The starting design is a 113-residue nanobody, modelled against the citrate lyase acyl carrier protein of Treponema. It sits across a helix and the neighbouring loops of the target, using all three CDRs and part of its framework.

Target sequence: MEILHAATAGTLESSDVQITVLPSGELDVTIESDVIHQYGNHIRQLIMDALQRMGVQRGEIRVIDKGALDCTLEARLETVLHRAADKLVPEKWGK

Starting nanobody: EVQLVESGGGVVQPGGSLRLSCVASRITIRNIIMAWYRQTPGNQRDWLATILGSGGTSYADSVKGRFTVSRDNAKNTVYLQMNSLRPEDTALYYCRDLYFNYWGQGTLVTVSS

Computed backbone of the complex, before any changes:
């Protein structure tokens, strides 16, 4: 799967997560979370496992977590990655 | 605590080859995404190559065709084979674990005539 344009999924509401992805030459993940010290490694592991499962080798992934459940995080990540990889979406308006 | 240790750096003539190793301890890299970077003084680290747990690879344009990243999960090691080396490849080379964001201390590669 190749990230072709910018996309965002999720919200900054309590118990949600907002994930933004952008095209990039390297794979890089940044995570903000109110509970980063307690759950940061877990959140990162979930993201990296999903990126490997979906075959994402390149891209910038920005995560702002507001206490999302694992299933919510995985769902938002899959949604945003499919949006960003959709060749039919105009590049300058991709979300 | 987790350690990544690079080795295999040294002095080599232009056109030469080197193989760098990154040995991990207290972390099993079998399913972990690993990457190689390099840094010259006063500059940010430049990404070179990424290897997925499954073995899929990607490369920066500046090294594509000259550098090859590989892994040996039984030895808990990632390699960077560097061929057709140029003076601009002179740098401190780092491996990075993308899951837990650990970095090694680096191994120096000097390419000079």
């Amino acid at each position: 799967m190749e990230i072709l344009h910018a996309a965002t999924a999720g919200t900054l509401e309590s118990s949600d997560v907002q994930i933004t992805v952008l095209p990039s030459g390297e794979l890089d993940v940044t995570i903000e979370s109110d509970v980063i010290h307690q759950y940061g490694n877990h959140i990162r592991q979930l993201i990296m496992d999903a990126l490997q499962r979906m075959g994402v080798q390149r891209g910038e992934i920005r995560v702002i977590d507001k206490g999302a459940l694992d299933c919510t995080l995985e769902a938002r990540l899959e949604t945003v990655l499919h949006r960003a990889a959709d060749k039919l979406v105009p590049e300058k308006w991709g979300k | 605590e987790v350690q990544l240790v690079e080795s295999g750096g040294g002095v080599v003539q232009p056109g030469g080859s080197l193989r760098l190793s990154c040995v991990a301890s207290r972390i099993t890299i079998r399913n972990i995404i690993m990457a190689w970077y390099r840094q010259t003084p006063g500059n940010q680290r430049d990404w070179l190559a990424t290897i997925l747990g499954s073995g899929g690879t990607s490369y920066a344009d500046s090294v594509k065709g000259r550098f090859t990243v590989s892994r040996d999960n039984a030895k808990n090691t990632v390699y960077l084979q560097m061929n057709s080396l140029r003076p601009e490849d002179t740098a401190l080379y780092y491996c990075r674990d993308l899951y837990f964001n650990y970095w090694g201390q680096g191994t120096l590669v000097t390419v000079s005539s």

In CDR3, L98 and Y99 lie against the target helix around M48. CDR1 reaches the target's Q52, CDR2 covers its Q57 and R58, and framework residues Y37 and W47 meet its E26. Numbering runs sequentially along each chain, without an antibody scheme. All structures and all gains or losses in binding are computed predictions, unchecked by experiment.

Round 1 tries S54N in CDR2, where serine only grazes the target's Q52. The swap is predicted to improve binding, making this design the current lead. Asparagine also just grazes Q52, so local contacts don't explain the gain. Elsewhere, F100 moves from target N41 to Q45, and L98 leaves target M48.

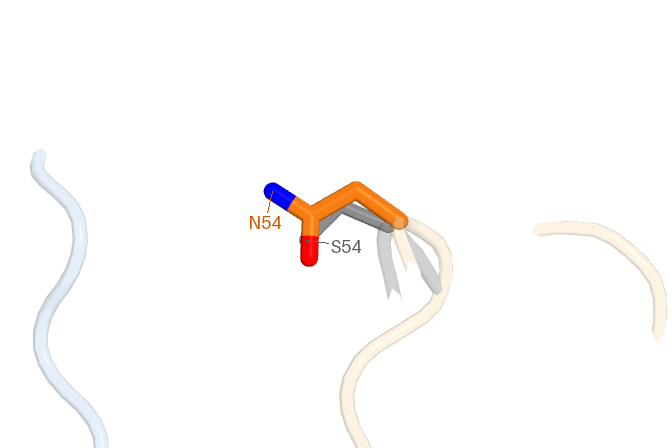
S54N, with the old side chain gray and the new one orange; target residues, blue in close-ups, are too distant to appear here. Throughout, dashed lines are the polar contacts of just the one model drawn; a bond that most other predictions lack is treated as absent in the text.

Round 2 makes S58I, replacing a CDR2 serine that rests against target R58. The variant ranks far lower and is dropped. No reliable bound arrangement emerges, perhaps because isoleucine is too bulky for this spot.

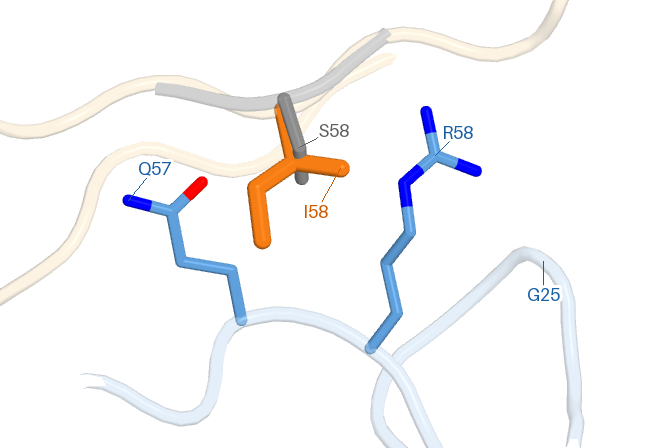
S58I overlaid on the earlier pose, with target G25, Q57 and R58.

In round 3, G56W/S58N changes that serine along with a glycine that brushes target Q57. The pair is predicted to impair binding. W56 leans on Q57, and N58 hydrogen-bonds to target R58 and the G25 backbone. However, G53, Y59 and Y99 lose hydrogen bonds involving backbone atoms, suggesting that the larger residues disturb the wider fit.

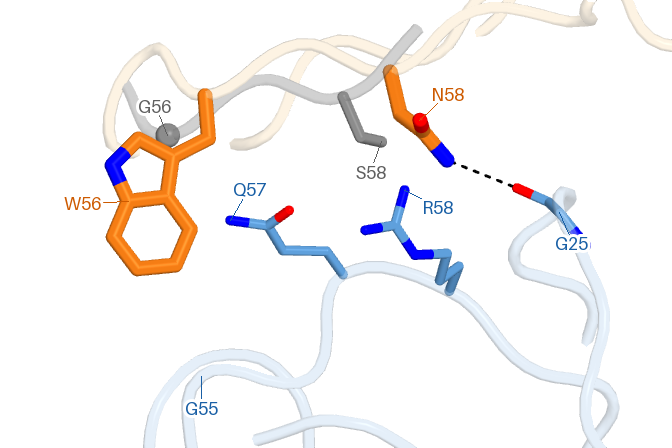
G56W/S58N with target G25, G55, Q57 and R58.

Round 4 changes only the glycine beside target Q57, with G56S. This design ranks higher and becomes the current lead. Serine still makes little contact with Q57, but L98 regains target M48. Being less flexible than glycine, serine may steady CDR2.

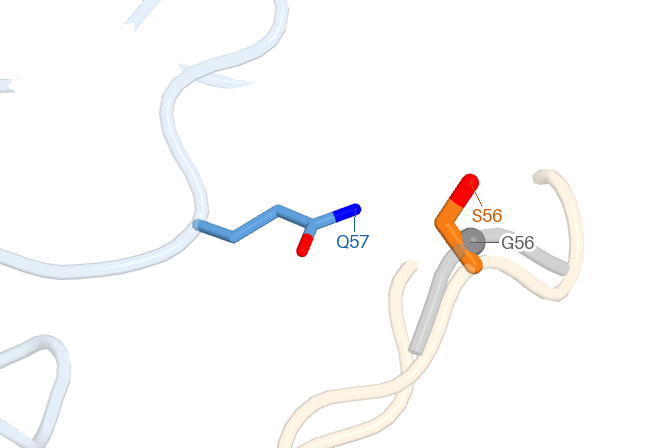
G56S beside target Q57.

Round 5 tests R96Q in CDR3, where arginine forms a salt bridge with target D28 but also sits near the positive target R44. The result is expected to be a much weaker binder. Glutamine finds no lasting partner, so losing arginine's reach or charge may cost more than any relief from repulsion.

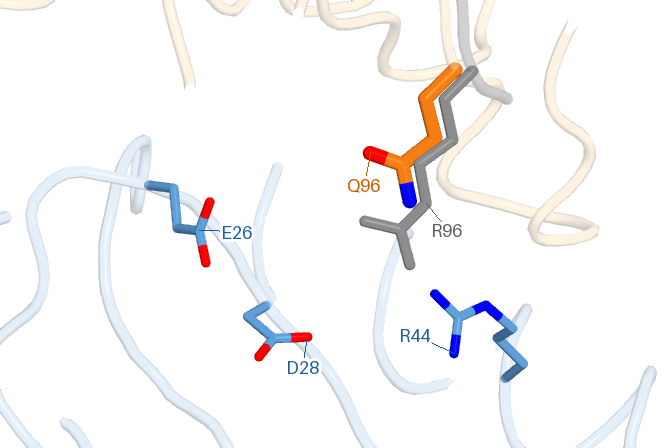
R96Q with target E26, D28 and R44.

Round 6 combines L52T/S58M in CDR2. The leucine lies against target Q57, while the serine here only skims Q57 and R58. The design ranks far lower, with no dependable pose. Shortening residue 52 could remove packing and lengthening 58 could crowd the interface, but the effects can't be separated.

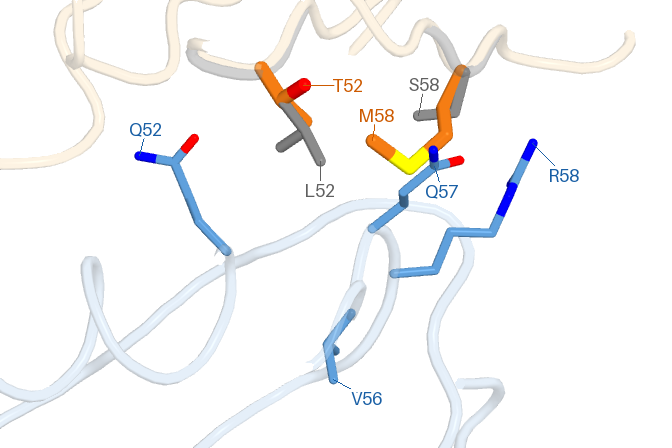
L52T/S58M overlaid on the earlier pose, with target Q52, V56, Q57 and R58.

Round 7 brings I32N/N101Q. I32 in CDR1 has no consistent target contact, and N101 in CDR3 touches target R44. Binding is predicted to improve, and both swaps join the current lead. N32 brushes target Q52 and Q101 stays against R44, while I33 leaves target L27 and R96 loses its salt bridge. R96 also escapes the like charge of target R44, which might help, though neither swap can take the credit alone.

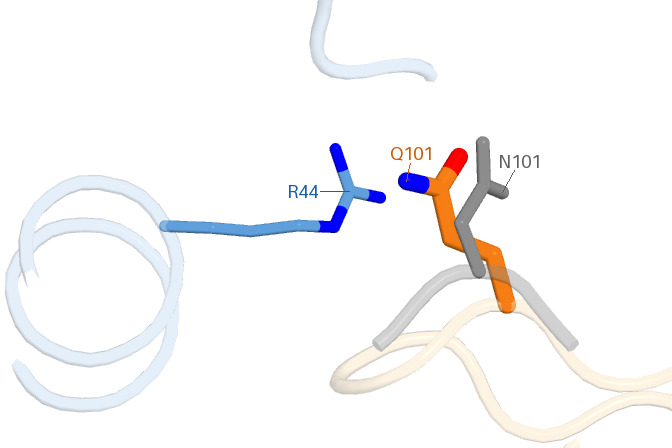
N101Q beside target R44.

Round 8 swaps the new glutamine against target R44, with Q101H. The variant is expected to be a weaker binder. Histidine keeps the contact and adds a hydrogen bond, but R96 is again close to R44, and that repulsion may outweigh the new bond.

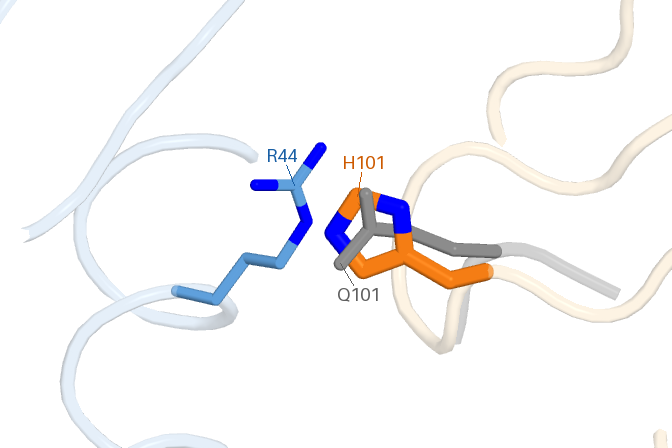
Q101H beside target R44.

In round 9, L52Y replaces the leucine resting on target Q57. It ranks lower. Tyrosine keeps the packing and hydrogen-bonds to Q57's backbone, and S56 also bonds to Q57. Yet S58 comes away from target R58, so the ring may fit only at a neighbour's expense.

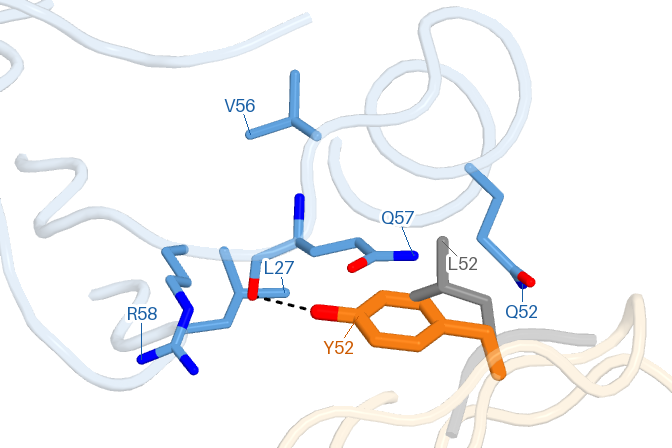
L52Y with target L27, Q52, V56, Q57 and R58.

Round 10 tries S58A on the serine against target R58. Predicted binding is about the same, and the current lead stays. Alanine holds that contact, although L98 loses target M48. The serine hydroxyl appears dispensable.

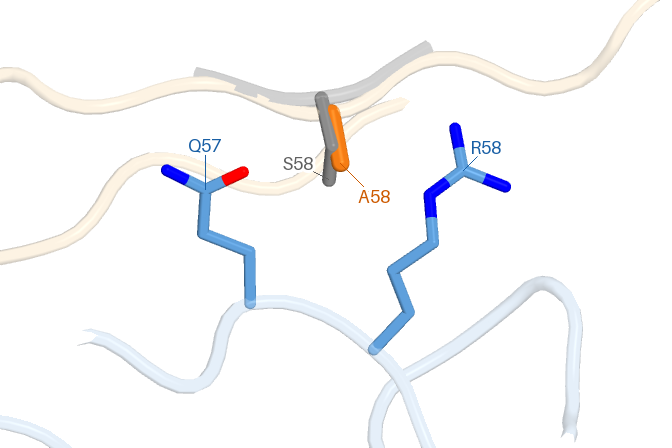
S58A with target Q57 and R58.

Round 11 makes S56N, where serine lightly touches target Q57. The ranking hardly moves, so serine remains. Asparagine sits more fully against Q57, apparently to little benefit.

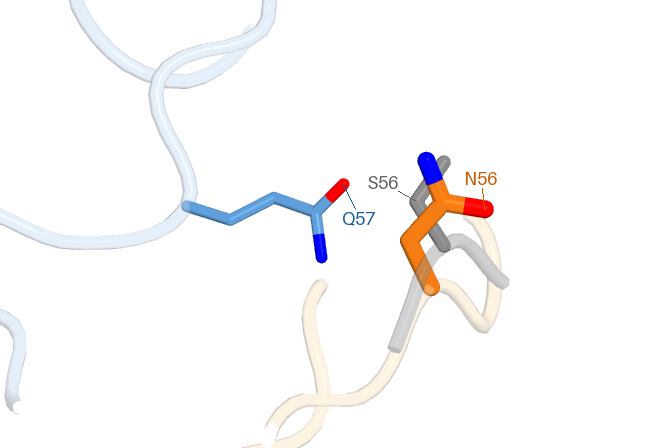
S56N beside target Q57.

Round 12 returns to the serine on target R58 with S58Y. This is predicted to impair binding severely. Tyrosine lies against target Q57 and hydrogen-bonds to it, but the nanobody shifts: L52 loses Q57, and Y59 loses its backbone hydrogen bond to R58. Again, position 58 seems short of room.

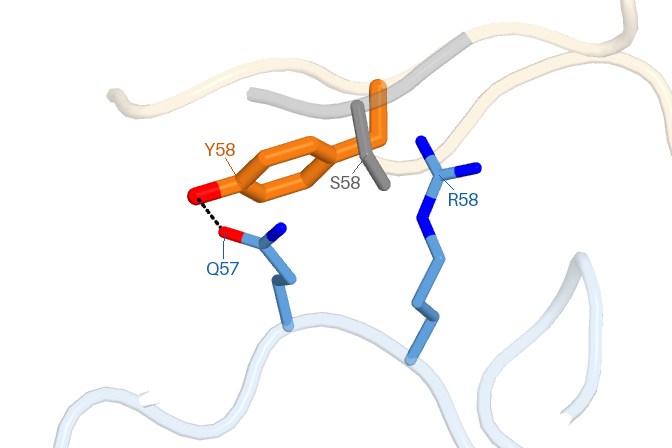
S58Y with target Q57 and R58.

Round 13 tests Y99N. The tyrosine spreads over target Q45, M48 and D49, hydrogen-bonds to D49 and Q52, and bonds through its backbone to R44. The variant ranks far lower. Asparagine keeps M48 and hydrogen-bonds to Q45, but is probably too short to span the helix as far as D49 and Q52.

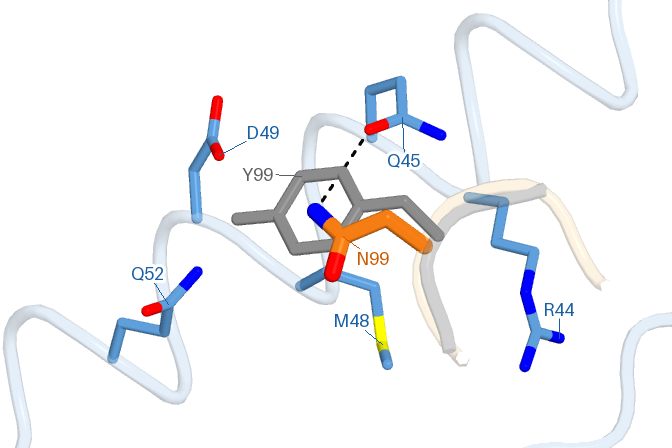
Y99N with target R44, Q45, M48, D49 and Q52.

Round 14 pairs S58A/Y59D. Both original residues meet target R58, the serine by packing and the tyrosine by a backbone hydrogen bond. The design ranks about level with the current lead and isn't kept. Both contacts survive, as might be expected when one needs only backbone, and aspartate forms no salt bridge with R58.

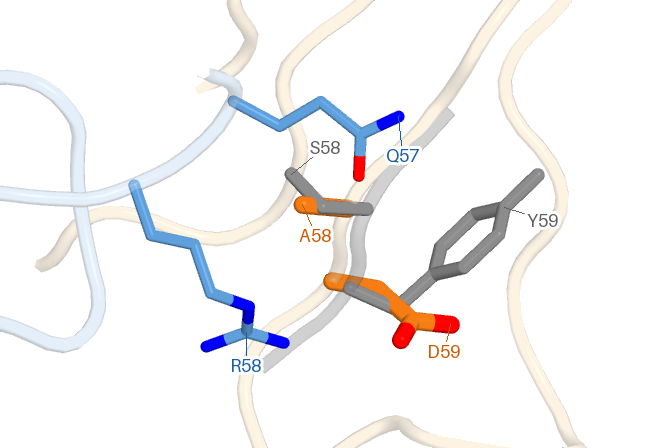
S58A/Y59D with target Q57 and R58.

In round 15, L52M/S58T changes the leucine on target Q57 and the serine on target R58. The result is expected to be a stronger binder and takes over as the current lead. Each keeps its old partner, while M52 also reaches target L27 and T58 adds Q57. Flexible methionine and compact threonine plausibly fill space without crowding, though neither is tested alone.

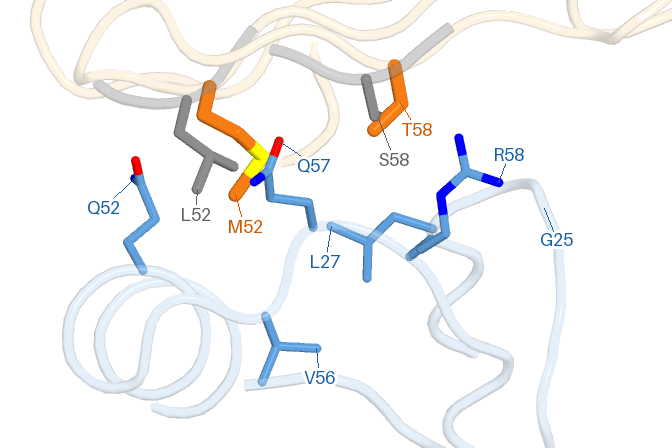
L52M/S58T with target G25, L27, Q52, V56, Q57 and R58.

Round 16 tries Y59W, at a tyrosine that now only skims target R58. Predicted binding is essentially unchanged, and tyrosine stays. Tryptophan makes the backbone hydrogen bond to R58, as aspartate did, suggesting that the side chain matters little.

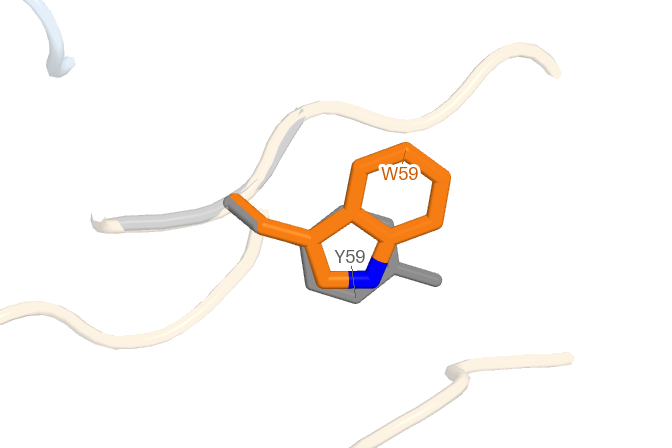
Y59W, with no target residue near enough to show.

Round 17 makes L98I. The leucine nestles against target L27 and M48, with a backbone hydrogen bond to R44. The swap is predicted to impair binding sharply. Isoleucine keeps M48 and that bond but misses L27, and Y99 loses its bond to the target's D49 backbone. Branching nearer the backbone probably spoils the fit, even though other contacts return, including R96's salt bridge.

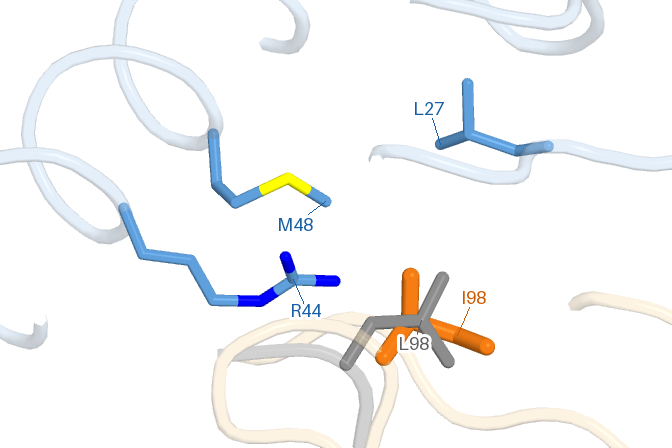
L98I with target L27, R44 and M48.

Round 18 tests N31E in CDR1, where the backbone hydrogen-bonds to target Q52. It ranks about the same and is not carried forward. Glutamate preserves the bond, presumably because no particular side chain is needed for it.

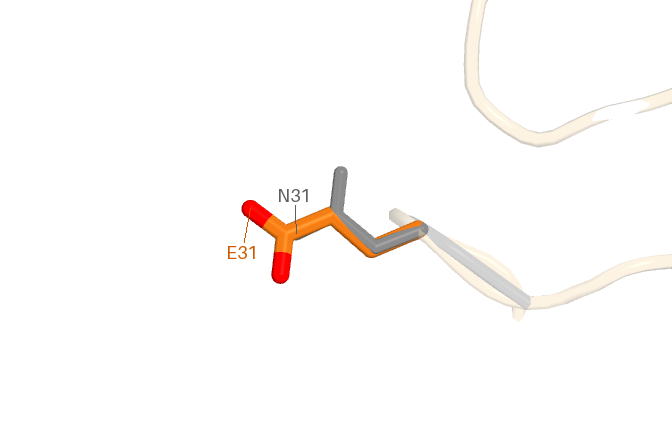
N31E, with no target residue near enough to show.

Round 19 makes Y99E, replacing the ring that covers target Q45, M48 and D49 and bonds to D49 and Q52. This design is expected to be a far weaker binder. Glutamate retains M48 and Q52 but puts a negative charge beside D49. Lost packing and repulsion probably both contribute.

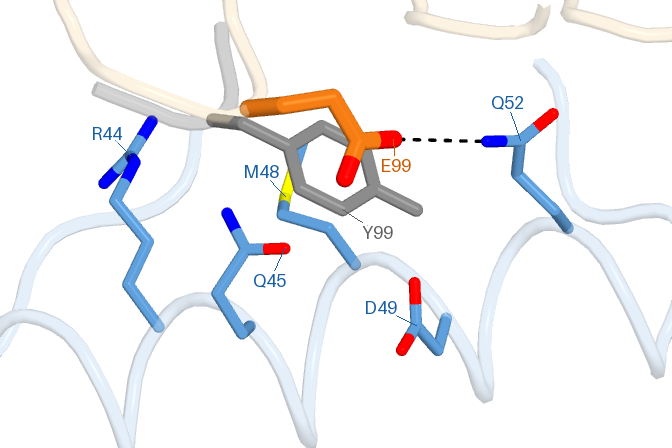
Y99E with target R44, Q45, M48, D49 and Q52.

The best design overall is the one from round 15, carrying I32N/L52M/S54N/G56S/S58T/N101Q. It ranks far higher than the start, and its interface is predicted with confidence.

Final nanobody: EVQLVESGGGVVQPGGSLRLSCVASRITIRNNIMAWYRQTPGNQRDWLATIMGNGSTTYADSVKGRFTVSRDNAKNTVYLQMNSLRPEDTALYYCRDLYFQYWGQGTLVTVSS

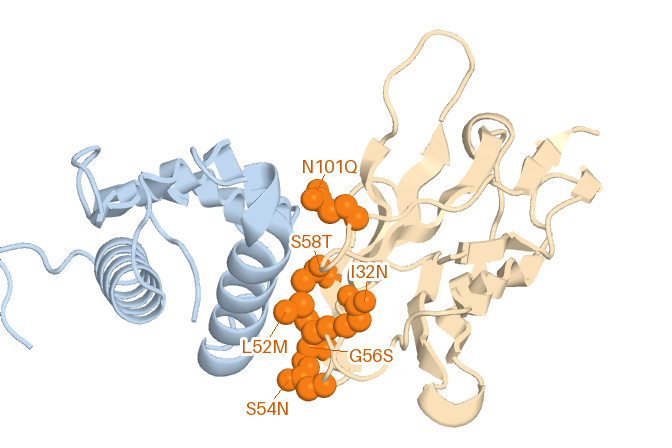
The final complex, with the target pale blue, the nanobody pale orange and side chains that differ from the start as orange spheres.

Against this target, the predictions favor a CDR3 that fits the helix closely. Tyrosine at 99 supplies both a broad ring over target Q45, M48 and D49 and hydrogen bonds to D49 and Q52, while leucine at 98 bridges target L27 and M48. Glutamine suits 101 better than histidine. Arginine is preferred to glutamine at 96, although the final model lacks its salt bridge. Framework Y37 and W47 remain on target E26, but were never varied.

In CDR2, the favored combination beside target Q57 and R58 is a flexible hydrophobic residue at 52 and a small one at 58, with serine or asparagine at 56 and asparagine at 54. Positions 31 and 59 make their contacts mainly through backbone and tolerate the swaps tried. The predictions argue against short polar or acidic residues at 99, isoleucine at 98, tyrosine at 52 and bulk at 58. A new hydrogen bond seems a poor trade here when it unsettles the contacts around it.